The starting design is a helical minibinder of 73 residues, modelled with its first helix lying across a surface of bacterial UDP-N-acetylglucosamine kinase.

Target sequence: MTAPKAILVGGANGAGKTTFARQYLPLLHPTIQFLNADEIQRETATPSSSVAAGKVLLRRLATAESSRTSFAVETTLASRMYLPHVQRWNLAGFETILHFIEVPSADFAVGRVRERVRQGGHAIPEEAVRRRYDRGLEPFLHAYRPLFDLWYHWKTDDQGLQLVARKGSGD

Starting binder sequence: NSEEKKIELEFRILLTVLQVIVESREMLKAKLKSELFRKVVKKMKELVKQKRIKDPKAIKKFKKVLKKIKKAQ

Co-folded model of the target and the binder:
């Protein structure tokens, strides 16, 4: 019998988290419910706040936890808000998995977001993109990584994706 | 051209993900039952057969992945 999985997909805005979670994560961890605050915000209405989308996301997380449904959630990791959640998932018997996608620089992240906006994607202020880039790496390395059963550190650029390091068996 | 660049980029990303999978016997055995995994591998084989992938390093790595998949079956 396999434990349910609780997965965080982390990285700066522009790192390709949504594409990774939708197209590549199912290869690694099939039967995963994907939860994305940006999509929830778009679904509810253009003027709705990120706070409202965050509340919906948290409710969906609580439902997945109580139903023991495997899930993945996307976050920049710029905030430490998920630390208590990971600890609770571990205590509840979930297998906890972290995928962090690093981009080469804040400038690269900004460029990726600009291109997405030009193609009709969600606009994010450039200063917020830089701030979240700067704030995401340190919590990943020192706060989040130690709490997870498994973690994968990826780097992406114009040439593709590289696995930089990982923890745990690849079973 | 732009479309061929996108195909080549996606192939390289999928290849990296497949390499992670095949390095674990337990993960690979589980994924052999996955319709999605088999479908992705089949699509990648077709792209190589059709000469849509030019990067010789990527092709070499993909052939190593296929060898590990065959051994696990």
């Amino acid at each position: 019998m396999t434990a349910p999985k609780a997965i965080l997909v982390g990285g700066a805005n522009g790192a390709g988290k949504t594409t990774f979670a939708r197209q590549y994560l199912p290869l690694l961890h099939p039967t995963i419910q994907f939860l994305n605050a940006d999509e929830i915000q778009r679904e509810t209405a253009t003027p709705s706040s990120s706070v409202a989308a965050g509340k919906v996301l948290l409710r969906r997380l609580a439902t997945a936890e109580s139903s023991r449904t495997s899930f993945a959630v996307e976050t920049t990791l710029a905030s430490r808000m998920y630390l208590p959640h990971v600890q609770r998932w571990n205590l509840a018997g979930f297998e906890t998995i972290l995928h962090f996608i690093e981009v080469p620089s804040a400038d690269f992240a900004v460029g990726r977001v600009r291109e997405r906006v030009r193609q009709g994607g969600h606009a994010i202020p450039e200063e917020a993109v830089r701030r979240r880039y700067d704030r995401g790496l340190e919590p990943f390395l020192h706060a989040y990584r130690p709490l997870f059963d498994l973690w994968y550190h990826w780097k992406t650029d114009d040439q593709g994706l590289q696995l930089v390091a990982r923890k745990g068996s690849g079973d | 051209n732009s479309e061929e660049k996108k195909i080549e980029l996606e192939f390289r990303i999928l290849l990296t993900v497949l390499q992670v999978i095949v390095e674990s016997r337990e993960m690979l055995k589980a994924k052999l039952k996955s319709e999605l995994f088999r479908k992705v591998v089949k699509k990648m084989k077709e792209l190589v057969k059709q000469k849509r992938i030019k990067d010789p390093k990527a092709i070499k790595k993909f052939k190593k992945v296929l060898k590990k998949i065959k051994k696990a079956q």

Along that first helix, binder Leu9, Arg12, Ile13 and Thr16 follow a loop and strand of the target running from Gln159 to Gln162. Binder Ile13 and Leu14 meet target Tyr24, while binder Val17, Val20 and Ile21 cover a hydrophobic patch that includes target Leu27, Leu28, Tyr152 and Trp154. The binder's second helix contributes Lys31, and its third Leu36 and Val40, all against the target helix carrying Pro26 to Leu28.

The structures and every effect on binding described here come from computational prediction, not from measurement.

## Round 1: Ile13Ser

Ile13Ser, in the binder's first helix, is favored by the calculation. Isoleucine rests against target Tyr24, Gly160 and Leu161. Serine still touches Tyr24 and Leu161 and adds a hydrogen bond to the Leu161 backbone. Nearby, binder Leu9 now reaches target Gly160, and binder Val17 reaches target Tyr24. A small hydroxyl side chain plausibly suits this exposed stretch of backbone, though that need not make it essential. Ser13 joins the running best.

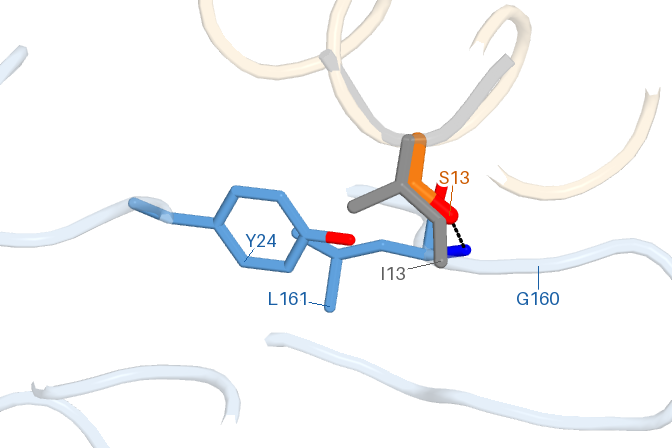
Ile13Ser with target Tyr24, Gly160 and Leu161, showing the old side chain in gray, the new one in orange and the target's residues in blue. These views use one predicted model apiece and draw its polar contacts as dashes; some don't hold up in repeat predictions, and the text doesn't count them.

## Round 2: Val20Thr

Further along the first helix, Val20Thr leaves predicted affinity about the same. Threonine has nearly the shape of valine, which probably explains why it keeps the contacts with target Tyr152 and Trp154. A backbone hydrogen bond to target Arg166 appears without evident benefit, and Val20 stays.

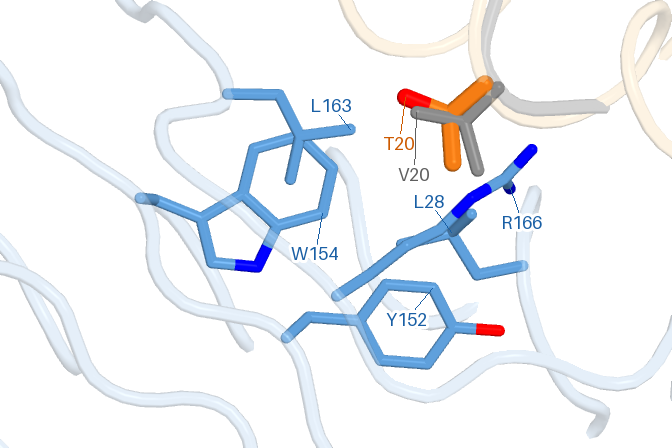
Val20Thr among target Leu28, Tyr152, Trp154, Leu163 and Arg166.

## Round 3: Ser24Asp

The calculation is indifferent to Ser24Asp, in the loop after the binder's first helix. Serine has no lasting contact with the target, whereas aspartate forms a salt bridge with target Arg166. Pairing charges at the rim of an interface often does little more than repay the cost of stripping away their water, which may apply here. Ser24 is kept.

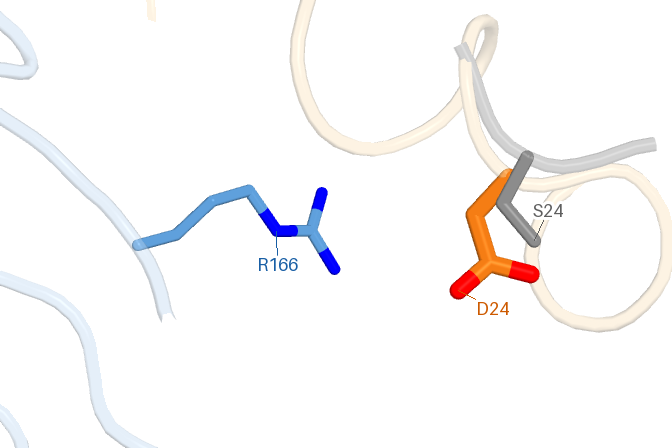
Ser24Asp beside target Arg166.

## Round 4: Leu14Tyr and Leu36Asn

Leu14Tyr in the first helix and Leu36Asn in the third together make no clear difference to predicted affinity. Tyrosine extends the contact with target Tyr24 to Gln23 and Leu27. Asparagine, however, only grazes target Pro26 and Leu27, where leucine sits snugly, and binder Val20 loses target Tyr152. A gain and a loss may be cancelling. Neither replacement is kept.

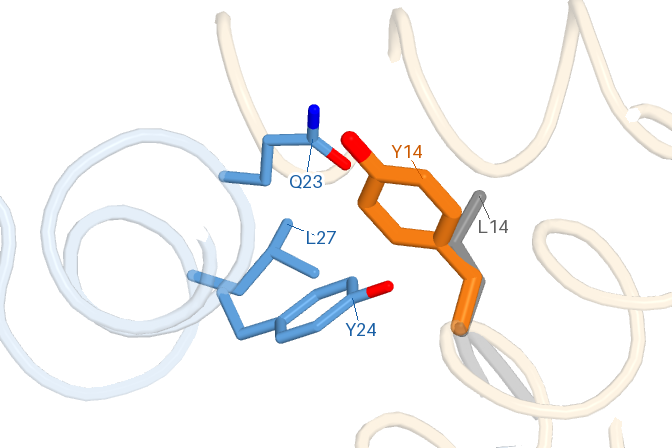
Leu14Tyr with target Gln23, Tyr24 and Leu27.

## Round 5: Ile21Val and Lys31Gln

With Ile21Val in the first helix and Lys31Gln in the second, predicted affinity is higher. The shorter valine gives up target Leu27 but keeps Leu28. Lysine hydrogen-bonds to the backbone of target Leu28, whereas glutamine bonds to the backbones of Pro26 and Leu27 and lies against Leu27 and Pro30. Binder Val20 and Met27 also gain target Leu28, and binder Ala30 gains target Pro30.

A neutral amide is a natural partner for backbone groups left free where a helix ends, and the valine may let its neighbors settle closer. Their contributions cannot be separated, and both enter the running best.

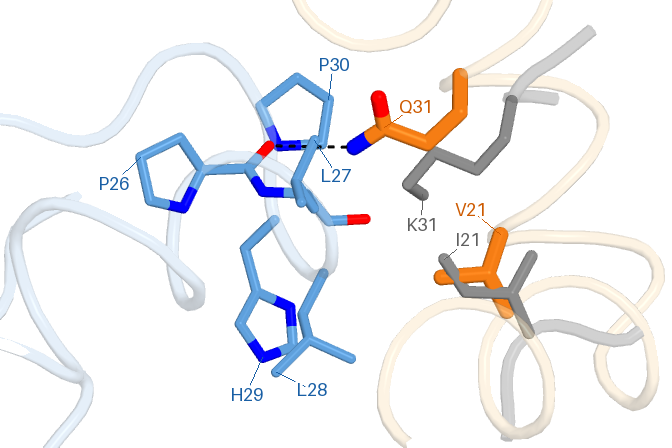
Lys31Gln and Ile21Val along target Pro26, Leu27, Leu28, His29 and Pro30.

## Round 6: Thr16Gln and Val21Trp

The first-helix pair Thr16Gln and Val21Trp is strongly disfavored by the calculation. Threonine touches target Trp154, Leu161 and Gln162 and hydrogen-bonds to the Leu161 backbone. Glutamine keeps only Gln162 and bonds to the Leu163 backbone instead. Tryptophan adds contact and a backbone hydrogen bond with target Leu27, and binder Glu23 pairs with target Arg166, but binder Ala30 and Phe37 lose target Pro30 and Leu27, respectively. The added bulk may shift how the helices sit, though either replacement could be responsible. Both are dropped.

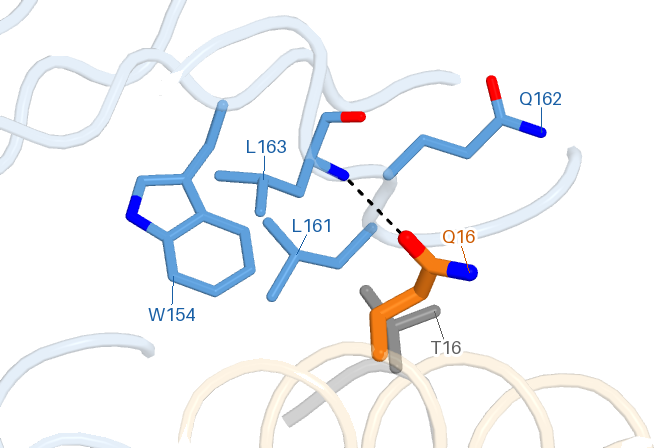
Thr16Gln with target Trp154, Leu161, Gln162 and Leu163.

## Round 7: Met27Leu

Met27Leu, in the second helix, is neutral in the calculation. Methionine spans target Leu28 and Tyr152, and leucine trades Tyr152 for Pro30. Binder Leu9 gains target Asp158, while binder Val21 and Ala30 lose their contacts. This looks like a redistribution of contact with no net gain, and Met27 remains.

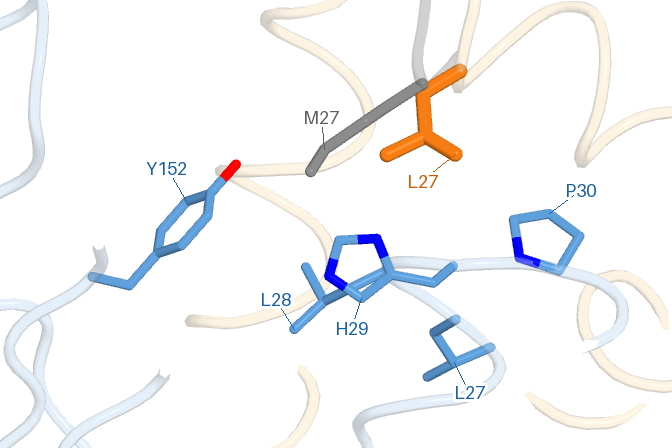
Met27Leu near target Leu27, Leu28, His29, Pro30 and Tyr152.

## Round 8: Ser13Met and Gln31Tyr

When Ser13Met is combined with Gln31Tyr, predicted affinity is much lower. Methionine touches target Tyr24, Gly160 and Leu161 but lacks serine's hydrogen bond. Tyrosine bonds to the backbones of target Leu27, Leu28 and His29, yet binder Ala30 and Phe37 again lose their contacts. New hydrogen bonds may not compensate when larger side chains disturb the surrounding fit. Neither replacement can be blamed alone, and neither is kept.

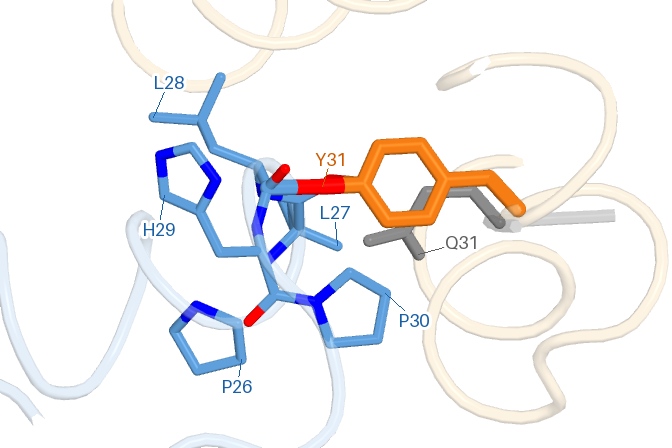
Gln31Tyr along target Pro26, Leu27, Leu28, His29 and Pro30.

## Round 9: Arg12Val

Arg12Val, in the first helix, hardly moves predicted affinity. Arginine's hydrogen bond to the backbone of target Gln159 disappears, and valine only brushes Gln159 and Leu161, while binder Val17 gains target Trp154. The arginine bond therefore seems dispensable, but the running best retains Arg12.

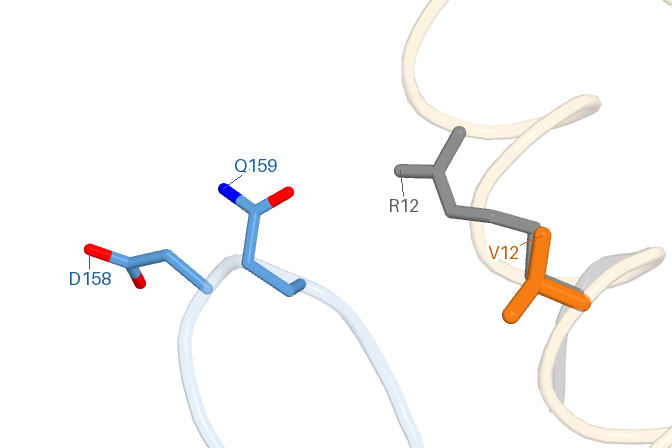
Arg12Val beside target Asp158 and Gln159.

## Round 10: Thr16Ser and Val21Ala

Thr16Ser with Val21Ala is neither favored nor disfavored by the calculation. Serine loses threonine's packing but preserves the hydrogen bond to target Leu161, and alanine scarcely reaches target Leu27 and Leu28. Binder Val17 gains target Trp154, and binder Glu23 forms a salt bridge with target Arg166. Set beside round 6, this suggests that the two positions together tolerate shrinking far better than growing. Thr16 and Val21 stay.

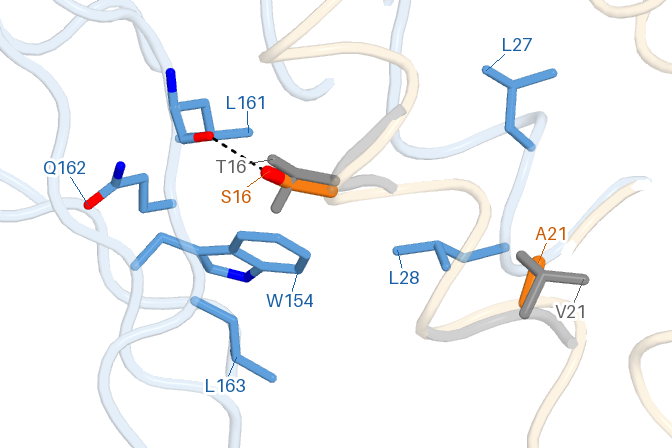
Thr16Ser and Val21Ala with target Leu27, Leu28, Trp154 and Leu161 to Leu163.

## Round 11: Leu36Gln

After Leu36Gln, in the third helix, predicted affinity is essentially unchanged. Glutamine keeps the contact with target Pro26 and lets go of Leu27. The position may be exposed enough for a polar group to remain in water. The replacement is not carried forward.

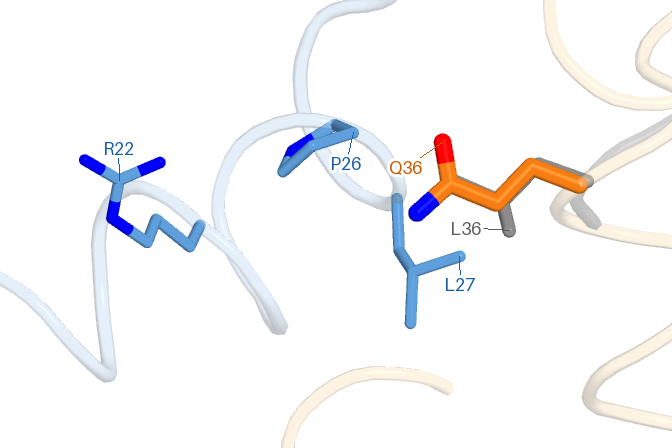
Leu36Gln near target Arg22, Pro26 and Leu27.

## Round 12: Ser13Leu and Thr16Arg

Ser13Leu and Thr16Arg, one helical turn apart, are heavily disfavored by the calculation. The model cannot place this binder reliably, so there are no new contacts to interpret. Both hydroxyl residues that hydrogen-bond to target Leu161 give way to larger ones, making crowding and lost bonds a reasonable guess. The running best is unchanged.

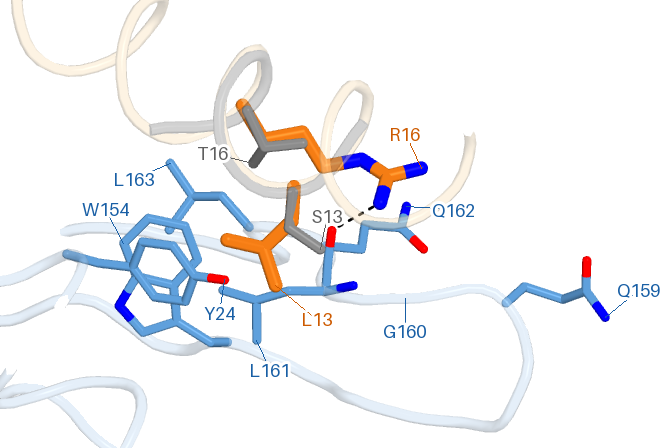
Thr16Arg and Ser13Leu with target Tyr24, Trp154 and Gln159 to Leu163.

## Round 13: Arg25Pro

Arg25Pro has no appreciable effect on predicted affinity. Neither residue makes persistent contact with the target. Proline usually disrupts helices, but this position begins the binder's second helix, where its ring is probably easier to accommodate. Arg25 stays.

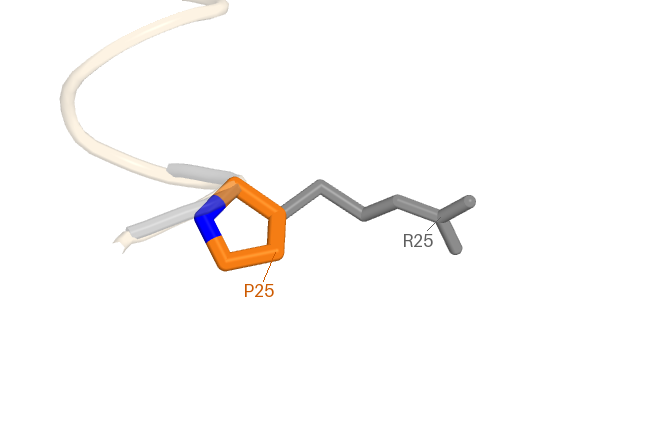
Arg25Pro, with no target residue close enough to be drawn.

## Round 14: Val17His

With Val17His, in the first helix, predicted affinity is far lower. Valine nestles among target Tyr24, Leu27 and Leu28. Histidine loses Leu27 and reaches target Phe20, Trp154 and Leu161, while binder Met27 and Phe37 lose target Leu28 and Leu27, respectively. The likely problem is a larger, polar ring buried among hydrophobic groups without a hydrogen-bond partner. Val17 is retained.

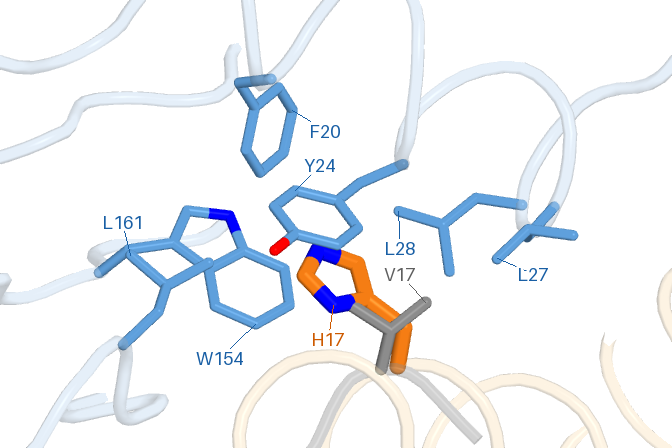
Val17His among target Phe20, Tyr24, Leu27, Leu28, Trp154 and Leu161.

## Round 15: Leu14Met

The calculation rates Leu14Met level with the running best. The flexible methionine keeps target Tyr24 and also reaches Leu27, but binder Ser13 loses target Tyr24 and binder Gln31 loses target Pro30. These small shifts may offset one another, and Leu14 remains.

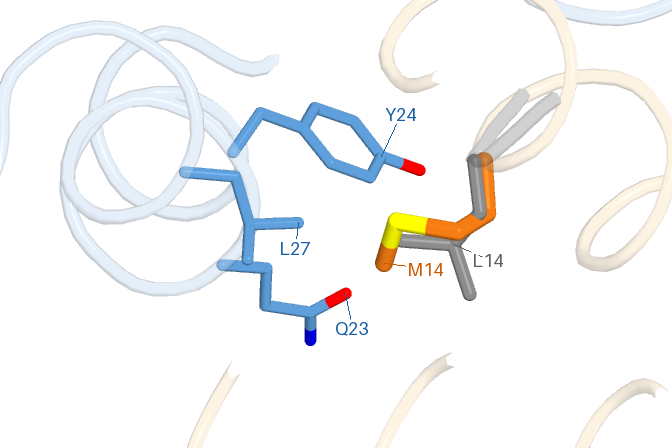
Leu14Met with target Gln23, Tyr24 and Leu27.

## Round 16: Leu36Phe and Phe37Leu

Leu36Phe and Phe37Leu swap neighbors in the third helix, and predicted affinity holds steady. Binder Phe36 adds target Gln23 to Pro26 and Leu27, and binder Leu37 still meets target Leu27. Binder Leu18 and Val21 also gain that leucine, and binder Val17 gains target Trp154. The contacts do not explain the lack of improvement. Neither replacement is adopted.

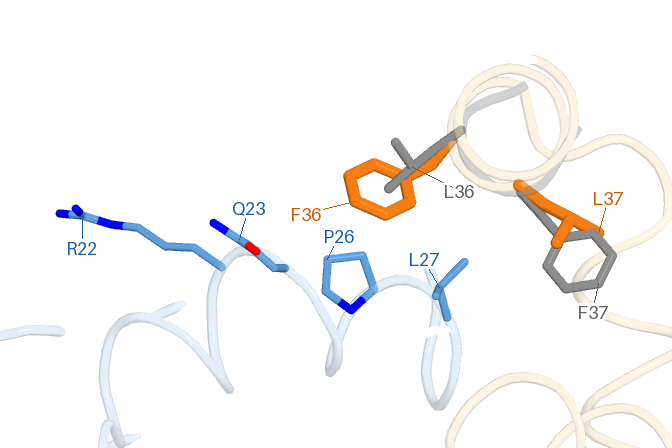
Leu36Phe and Phe37Leu near target Arg22, Gln23, Pro26 and Leu27.

## Round 17: Ser13Ile and Glu35Pro

Ser13Ile restores the starting residue alongside Glu35Pro in the third helix, and predicted affinity is about the same. Isoleucine regains target Gly160 and forfeits the hydrogen bond to Leu161, while binder position 35 has no stable contact either way. Binder Glu10 now touches and hydrogen-bonds to target Tyr24, and binder Val20 reaches target Leu163, but binder Thr16 loses target Trp154 and Gln162. The new contacts may compensate, so serine's advantage in round 1 seems to depend on the surrounding sequence. Ser13 and Glu35 stay.

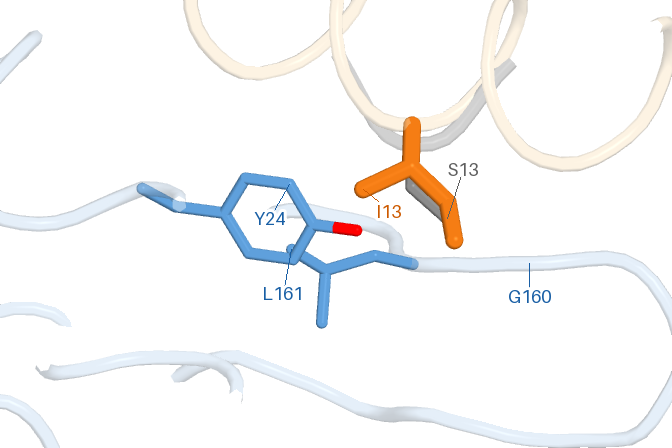
Ser13Ile with target Tyr24, Gly160 and Leu161.

## What the predictions favor

The best design overall is the one from round 5, carrying Ile13Ser, Ile21Val and Lys31Gln. Its predicted affinity is much higher than that of the starting design, and its interface is modelled with confidence.

Final binder sequence: NSEEKKIELEFRSLLTVLQVVVESREMLKAQLKSELFRKVVKKMKELVKQKRIKDPKAIKKFKKVLKKIKKAQ

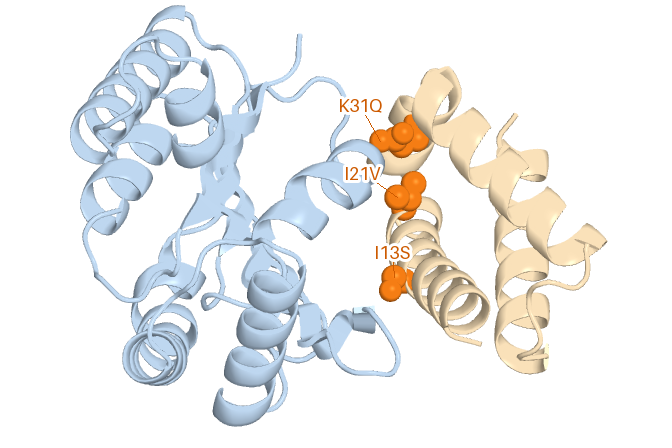
The whole final complex, with the target in pale blue, the binder in pale orange and the side chains that differ from the start as orange spheres.

The predictions favor compact, mostly hydrophobic side chains at binder positions 17, 20 and 21, covering target Tyr24, Leu27, Leu28, Tyr152 and Trp154. On either side they favor neutral polar residues that bond to the target's backbone: small hydroxyl residues at binder positions 16 and, less consistently, 13 for target Leu161, and binder Gln31, introduced together with Val21, for target Pro26 and Leu27.

Binder positions 12, 14, 27, 36 and 37 accept the alternatives tried, and a salt bridge to target Arg166 brings no clear predicted gain. The things to avoid are histidine at binder position 17 and paired enlargements at positions 13 and 16, 16 and 21, or 13 and 31. On this surface, the calculation appears to reward the close fit of modest side chains more than extra reach.